Engineer: Which surface of the TRM112-like protein, a multifunctional methyltransferase subunit, does this minibinder cover?

The target: MKLLTHNMLTSHVKGVTKGYPLLIKATEVKVNQLDFNPQFVSRMIPKLEWGALVQAAEDLGYRQDLPGELIADYEQNEEFLKKVHRVLLEVEVMEGCLKCPESGREFPITKGIPNMLLNEDDA

The starting binder: GKSAEEYKKELERLINLLMSGSESEKRIKEKLREIVREMDYEEIIEFENVFLEEVMKYEYLDLEKLAALYTIHDWFQEIKEELEEEEKNQ

Predicted starting complex, target first:
Amino acid sequence: MKLLTHNMLTSHVKGVTKGYPLLIKATEVKVNQLDFNPQFVSRMIPKLEWGALVQAAEDLGYRQDLPGELIADYEQNEEFLKKVHRVLLEVEVMEGCLKCPESGREFPITKGIPNMLLNEDDA
Amino acid sequence: GKSAEEYKKELERLINLLMSGSESEKRIKEKLREIVREMDYEEIIEFENVFLEEVMKYEYLDLEKLAALYTIHDWFQEIKEELEEEEKNQ
């Protein structure tokens, strides 16, 4: 799971109204080298919940790579965009789980794929 | 209600409209609002899973579609909140 993907995931456990962002409990993480596309990264930033990305980075030990608040004029800041590129796209959670911050329900991540399906027998 | 496959087709149509520039973003967002207005809670959850499937499909293959998908996902979150507020005020 890339942190780009994590940014859109919400817990839909019955009765939960604050199931975002999900907490990341990683047991295996890899960093893939990908071609840097500054135009794509710059265009994606306003589509993200920045606070959720910062929390996800903290959960994975990358908190120092991102500022707590989005910086002004980031479109022209290549060093900042490279840090976002690494955290958002190159860091991949291969094994672990996602945890609903309200209910504590865990969703497994296996081979990089989060399983967000609810099972009533497990609830 | 619609099946997961039907929602996937609807989302793909919205992505293609946004990328083509053939319609304004405002009009595309209104099409999404009309689709979401007909959803119950289970259909909202199903549509969130469709977004996840499309992210996994495009993340290495088509960055333009991925960017469009995240725009539509932002609109979907906003629309859900607006429709919930409308129900509370009735």

Analyst: It covers helices and loops near the target's N-terminus, a helical stretch around Phe40 to Lys47, and a loop near the C-terminus, mainly using its own third and fourth helices. Every structure and binding change here is a model's prediction, not a measurement.

Engineer: Mutations are always in the binder, and each round builds on the best design so far, the parent. What about Asn49→His/Leu52→Lys/Leu63→Phe/Ala67→Gly? Leu52 packs against target Leu9 and Pro114, and Leu63 against Phe40. Asn49 grazes target Met116 and Leu117, and Ala67 the helix around Met44.

Analyst: It ranks far worse, with no reliable pose. A charge in a hydrophobic contact and a flexible glycine in a helix are both plausible causes.

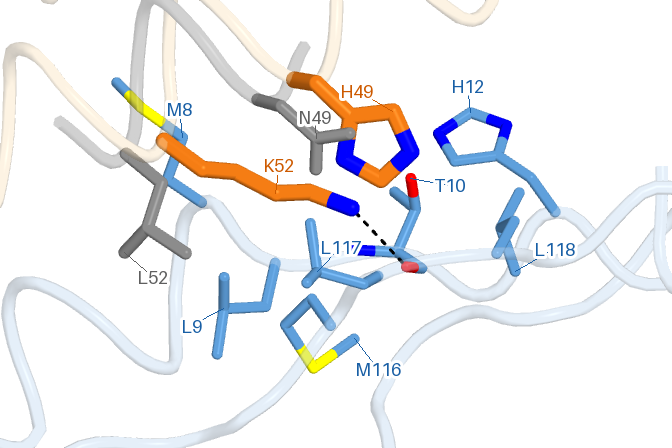
Leu52→Lys and Asn49→His near target Leu9, Met116 and Leu117, with old side chains gray, new ones orange and target residues blue. Dashes in these pictures mark polar contacts in a single prediction; some don't hold up in repeat predictions, and the text doesn't count them.

Engineer: And Glu48→Gly/Leu63→Pro? The old residues rest on target His12 and Phe40, respectively.

Analyst: This pair is predicted to impair binding severely, and the model cannot place the binder confidently. Glycine and proline both disfavor helices, so both binding helices may suffer.

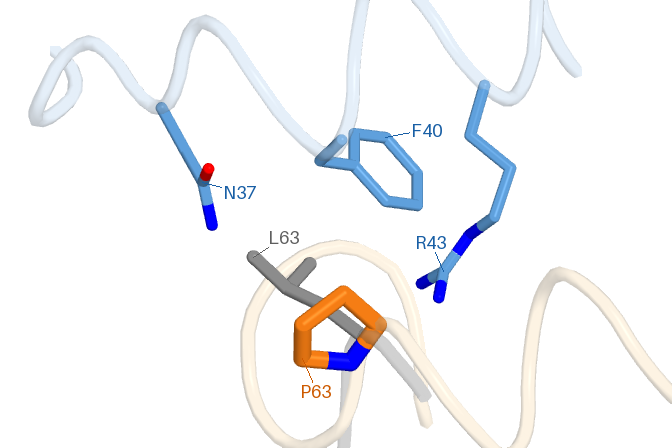
Leu63→Pro beside target Asn37, Phe40 and Arg43.

Engineer: How does Glu48→Met/Phe51→Arg fare? Glu48 lies against target His12, while Phe51 only brushes Met8.

Analyst: It badly underperforms in silico, again without a trustworthy pose. Arginine may be unwelcome beside the nonpolar target Met8, but its effect isn't isolated.

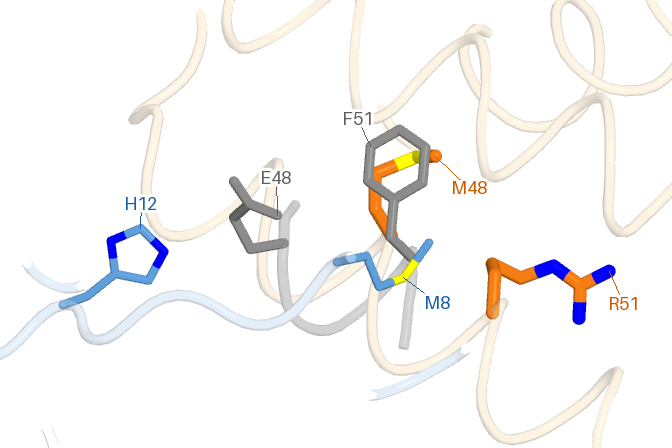
Glu48→Met and Phe51→Arg laid onto the parent's pose, with target Met8 and His12.

Engineer: Take Tyr41→Asn/Glu48→Val/His73→Val/Lys80→Leu. Tyr41 hydrogen-bonds to the backbone of target His12, which Glu48 packs against and Lys80 skims. His73 sits on target Met8.

Analyst: The variant ranks far below the parent. Asn41 keeps the hydrogen bond, Val73 still meets target Met8, and Val48 shifts to Met116. However, binder Tyr60 and Tyr70 lose their hydrogen bonds to target Lys2 and Leu4, suggesting the binder sits less snugly.

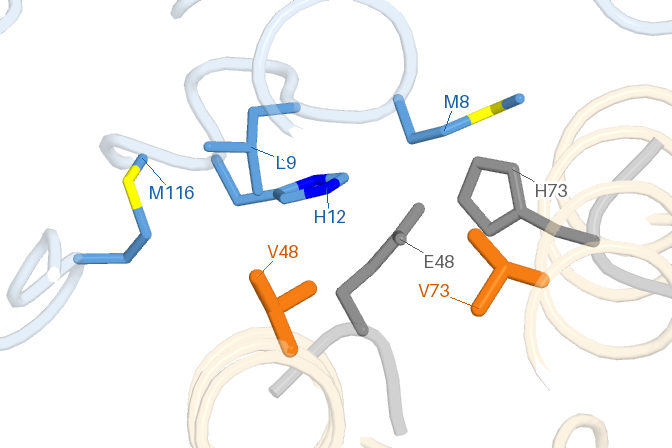
Glu48→Val and His73→Val with target Met8, Leu9, His12 and Met116.

Engineer: What happens with Ile45→Asp/Asn49→Asp? Ile45 packs against target His12, and Asn49 lies at the edge of Met116 and Leu117.

Analyst: Predicted binding is heavily impaired. Asp45 makes no lasting contact, Asp49 hardly reaches target His12, and binder Tyr41 loses its hydrogen bond there. Binder Glu59 gains bonds to target Lys2 and Thr5, but carboxylates probably suit the nonpolar Met116 and Leu117 patch poorly.

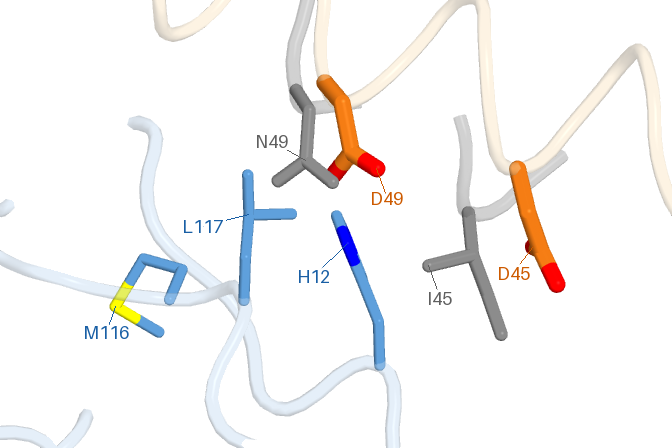
Ile45→Asp and Asn49→Asp near target His12, Met116 and Leu117.

Engineer: Next is Glu42→Met/Asp74→Met. Neither old residue has a steady contact with the target.

Analyst: This ranks better and becomes the parent. Met42 packs against target Ala123, and Met74 lightly touches Pro46 and Lys47. The contacts are modest, so removing negative charge near the target's acidic tail and Glu49 may also help.

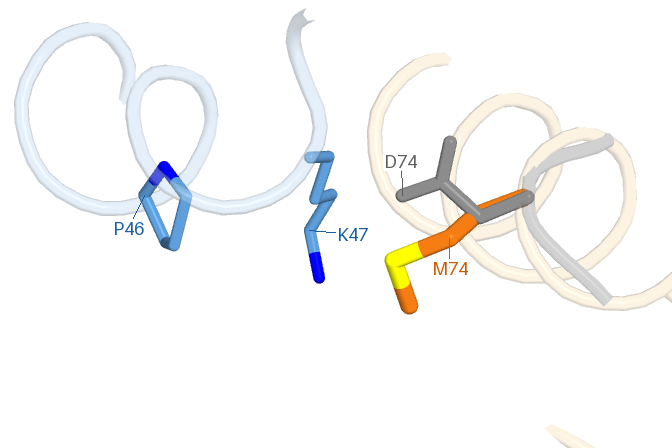
Asp74→Met beside target Pro46 and Lys47.

Engineer: Then Leu63→Ile/Tyr70→Lys/Thr71→Lys/Ile72→Leu? Tyr70 hydrogen-bonds to the backbone of target Leu4 and nestles among Leu4, Met8, Met44, Lys47 and Leu48. Thr71 bonds to target Lys47, Leu63 contacts Asn37 and Phe40, and Ile72 has no stable partner.

Analyst: It ranks much worse, and no convincing complex emerges. The lysines likely put charge into a mostly hydrophobic pocket and beside the already positive target Lys47.

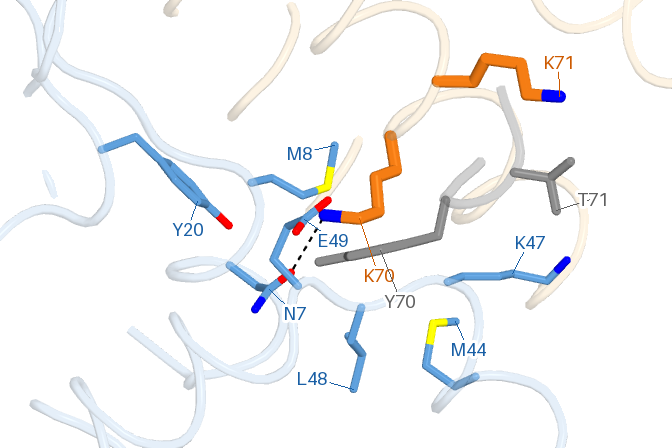
Tyr70→Lys and Thr71→Lys near target Met8, Met44, Lys47 and Leu48.

Engineer: Consider Val55→Leu/Glu59→Ala/Leu66→Met/Ala67→Glu. Val55 contacts target Thr5 and Met8, and Glu59 forms a salt bridge with Lys2. Leu66 touches target Leu4 and Phe40, and Ala67 touches Phe40.

Analyst: That underperforms the parent in silico. Leu55 and Met66 keep the same partners, but Ala59 lets go of target Lys2. Glu67 packs along the target's helix and pairs with Arg43, while binder Glu64 loses that same bridge. The likely net result is weaker charge pairing.

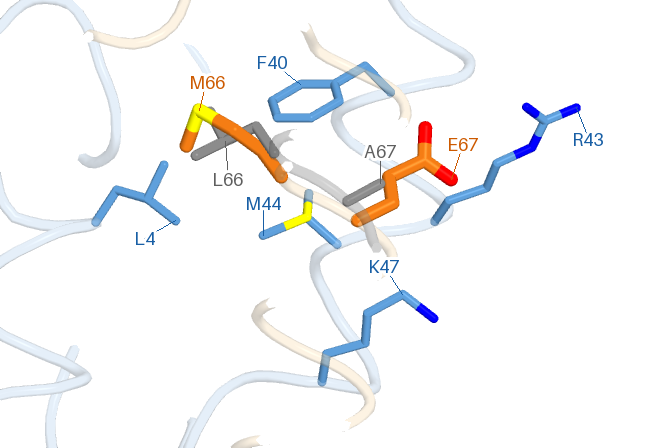
Ala67→Glu and Leu66→Met with target Leu4, Phe40, Arg43 and Met44.

Engineer: What of Ile44→Tyr/Glu48→Gln/Glu53→Gln/Phe76→Tyr? Only Glu48 has a steady partner, target His12.

Analyst: The set is predicted to improve binding and is carried forward. Gln48 packs against target Leu9 and hydrogen-bonds to the Thr10 backbone, while binder His73 gains a bond to the Met8 backbone. Tyr44 grazes target His12, and the others stay clear. Unlike glutamate, glutamine can donate a hydrogen bond, which may suit this loop, though the credit can't be separated.

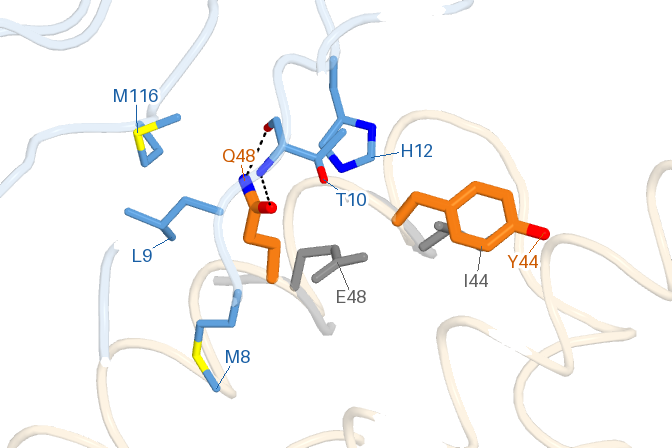
Glu48→Gln and Ile44→Tyr beside target Leu9, Thr10 and His12.

Engineer: How about Leu52→Ile/Glu54→Leu/Ala67→Leu/Gln77→Lys? Leu52 rests on target Pro114, and Ala67 just skims Phe40, Arg43, Met44 and Lys47. Glu54 and Gln77 make no consistent contact.

Analyst: It outperforms the parent in silico and replaces it. Leu67 packs against the residues alanine only skimmed, apparently filling a gap. Ile52 contacts target Leu9 and Met116, Lys77 forms a salt bridge with target Glu49, and Leu54 stays free. Both packing and charge pairing could contribute.

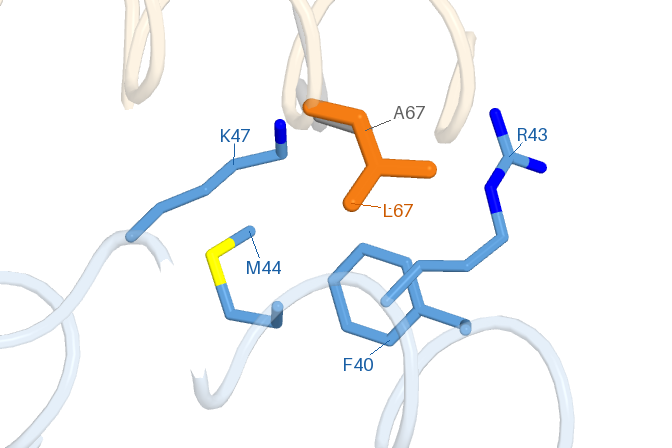
Ala67→Leu with target Phe40, Arg43, Met44 and Lys47.

Engineer: Now Gln48→Met/Phe51→Tyr/Leu63→Met/Glu64→Asp. Gln48 bonds to the backbone of target Thr10 and touches Leu9 and His12. The others meet target Met8, Phe40 and Arg43, respectively.

Analyst: This one ranks worse. Tyr51, Met63 and Asp64 all retain those partners. Met48 packs more widely, reaching target Met116, but loses the backbone hydrogen bond, which extra packing may not repay.

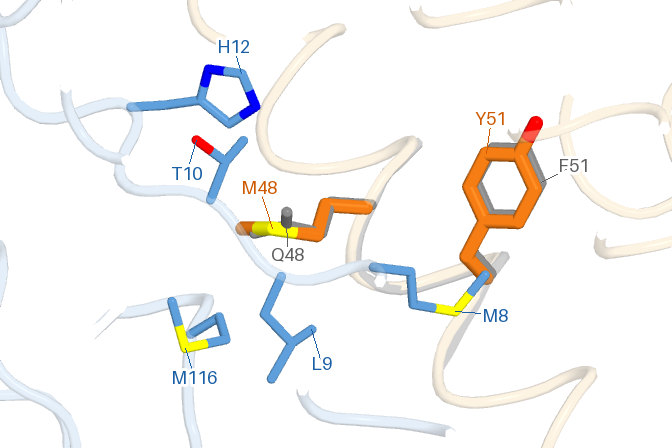
Gln48→Met and Phe51→Tyr near target Met8, Thr10, His12 and Met116.

Engineer: And Val55→Ile/Glu59→Arg/Leu63→Tyr/Leu67→Tyr? Val55 touches target Met8, and Glu59 pairs with Lys2. Both leucines lie on target Phe40, with Leu67 extending to Arg43, Met44 and Lys47.

Analyst: The prediction is impaired binding. Ile55 and Tyr63 add contacts, but Arg59 gives up the salt bridge and Tyr67 leaves target Phe40. Binder Thr71 also loses its bond to target Lys47. Reversed charge and excess bulk are the likely costs.

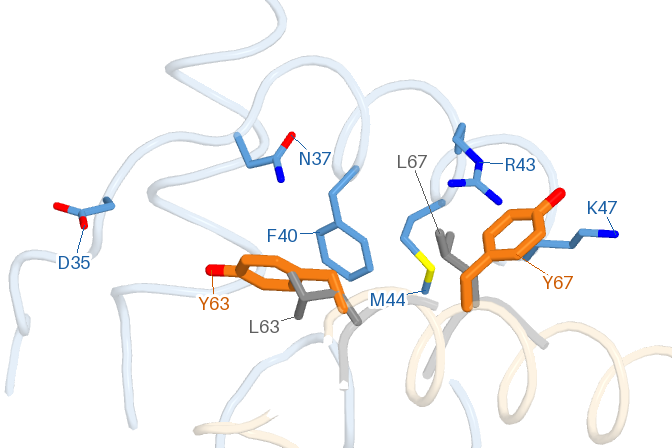
Leu67→Tyr and Leu63→Tyr with target Asn37, Phe40, Arg43, Met44 and Lys47.

Engineer: Where does Tyr70→Pro/Thr71→Val/Met74→Trp/Lys80→Met land? Tyr70 fills its pocket by target Leu4, and Thr71 bonds to Lys47. Met74 brushes target Pro46 and Lys47, and Lys80 brushes Thr10 and His12.

Analyst: It ranks far worse. Pro70 loses target Leu4 and Leu48 and probably distorts the helix, Val71 cannot supply the hydrogen bond, and Met80 makes no steady contact. Trp74 bonds to the backbone of target Lys47 and packs against Glu49, evidently without compensating.

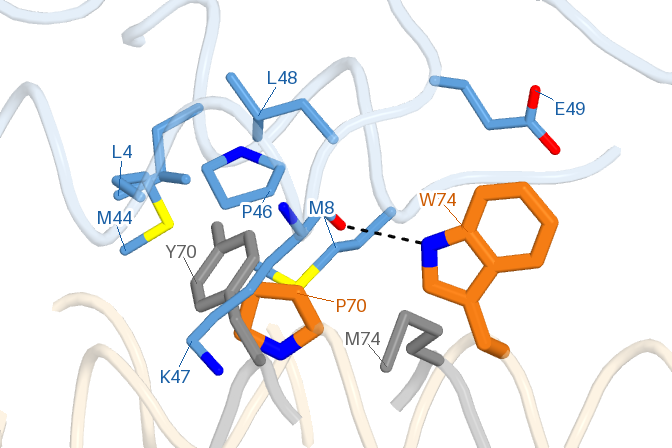
Tyr70→Pro and Met74→Trp among target Leu4, Met8, Met44, Lys47 and Glu49.

Engineer: What about Met42→Thr/Tyr44→Arg/Tyr60→Phe/Tyr70→Leu? Met42 now grazes target Leu118, and Tyr44 grazes His12. Tyr60 hydrogen-bonds to target Lys2, and Tyr70 to the Leu4 backbone.

Analyst: In silico, it underperforms. Thr42 loses touch, and Arg44 stays peripheral. Leu70 keeps most of the pocket packing, but neither it nor Phe60 makes the old hydrogen bond, suggesting that the tyrosine hydroxyls matter.

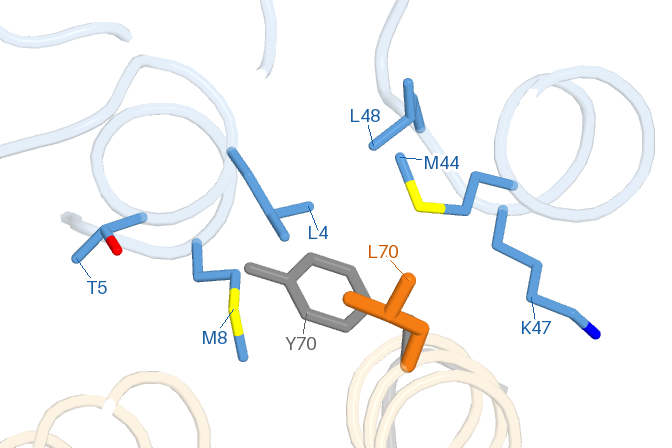
Tyr70→Leu with target Leu4, Met8, Met44, Lys47 and Leu48.

Engineer: Take Glu64→Gln/Leu66→Phe/Lys77→Arg/Lys80→Arg. Glu64 pairs with target Arg43, and Lys77 with Glu49. Leu66 packs against target Leu4 and Phe40, while Lys80 skims Thr10 and His12.

Analyst: These are predicted to impair binding sharply. Gln64 loses the salt bridge, which may be part of the cause. Yet Phe66 keeps its partners, Arg80 stays marginal, and Arg77 retains its bridge while adding a bond to the backbone of target Asn7. The contacts don't fully explain so large a drop.

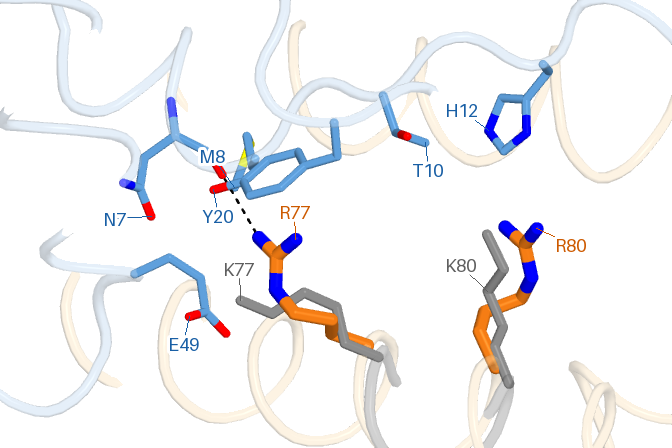
Lys77→Arg and Lys80→Arg near target Asn7, Thr10, His12 and Glu49.

Engineer: And Asn49→Ile/Leu63→Asn? Asn49 rests against target Leu117, and Leu63 against Phe40.

Analyst: It ranks about level with the parent, which stays. Both new residues keep those partners, though binder Ile45 loses target Leu117. These positions may be fairly tolerant, or the effects may cancel.

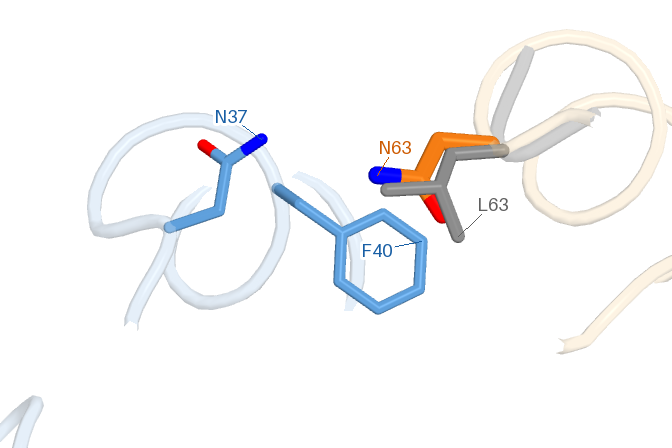
Leu63→Asn beside target Asn37 and Phe40.

Engineer: Which design is best overall?

Analyst: The one carrying Glu42→Met/Ile44→Tyr/Glu48→Gln/Leu52→Ile/Glu53→Gln/Glu54→Leu/Ala67→Leu/Asp74→Met/Phe76→Tyr/Gln77→Lys. It ranks far better than the start, with a confidently predicted interface.

Its sequence: GKSAEEYKKELERLINLLMSGSESEKRIKEKLREIVREMDYMEYIEFQNVFIQLVMKYEYLDLEKLLALYTIHMWYKEIKEELEEEEKNQ

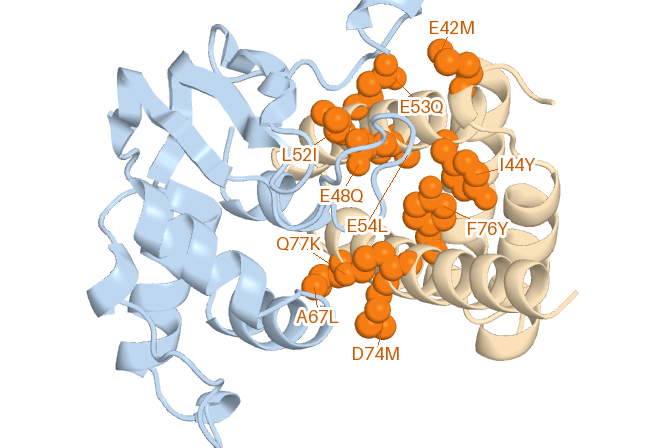
The final complex, with the target pale blue, the binder pale orange and side chains differing from the start as orange spheres.

Engineer: So what does this target want from a binder?

Analyst: The predictions favor a hydrophobic center edged by hydrogen bonds and matched charges, although mutations always come in groups, so individual roles are inferred. Binder Tyr70 fills the pocket around target Leu4, Met8 and Met44 and bonds to its backbone. Binder Leu66 and Leu67 cover target Phe40, while Ile45, Phe51, Ile52 and Val55 supply nonpolar packing across target Met8, Leu9, His12, Met116 and Leu117.

Around that center, they favor hydrogen-bonding side chains at binder Tyr41, Gln48, Tyr60, Thr71 and His73. Acids at binder positions 59 and 64 face target Lys2 and Arg43, and lysine at 77 faces target Glu49. They disfavor glycine or proline in the binding helices, charges in hydrophobic contacts, and trading a hydrogen bond or salt bridge for bulk.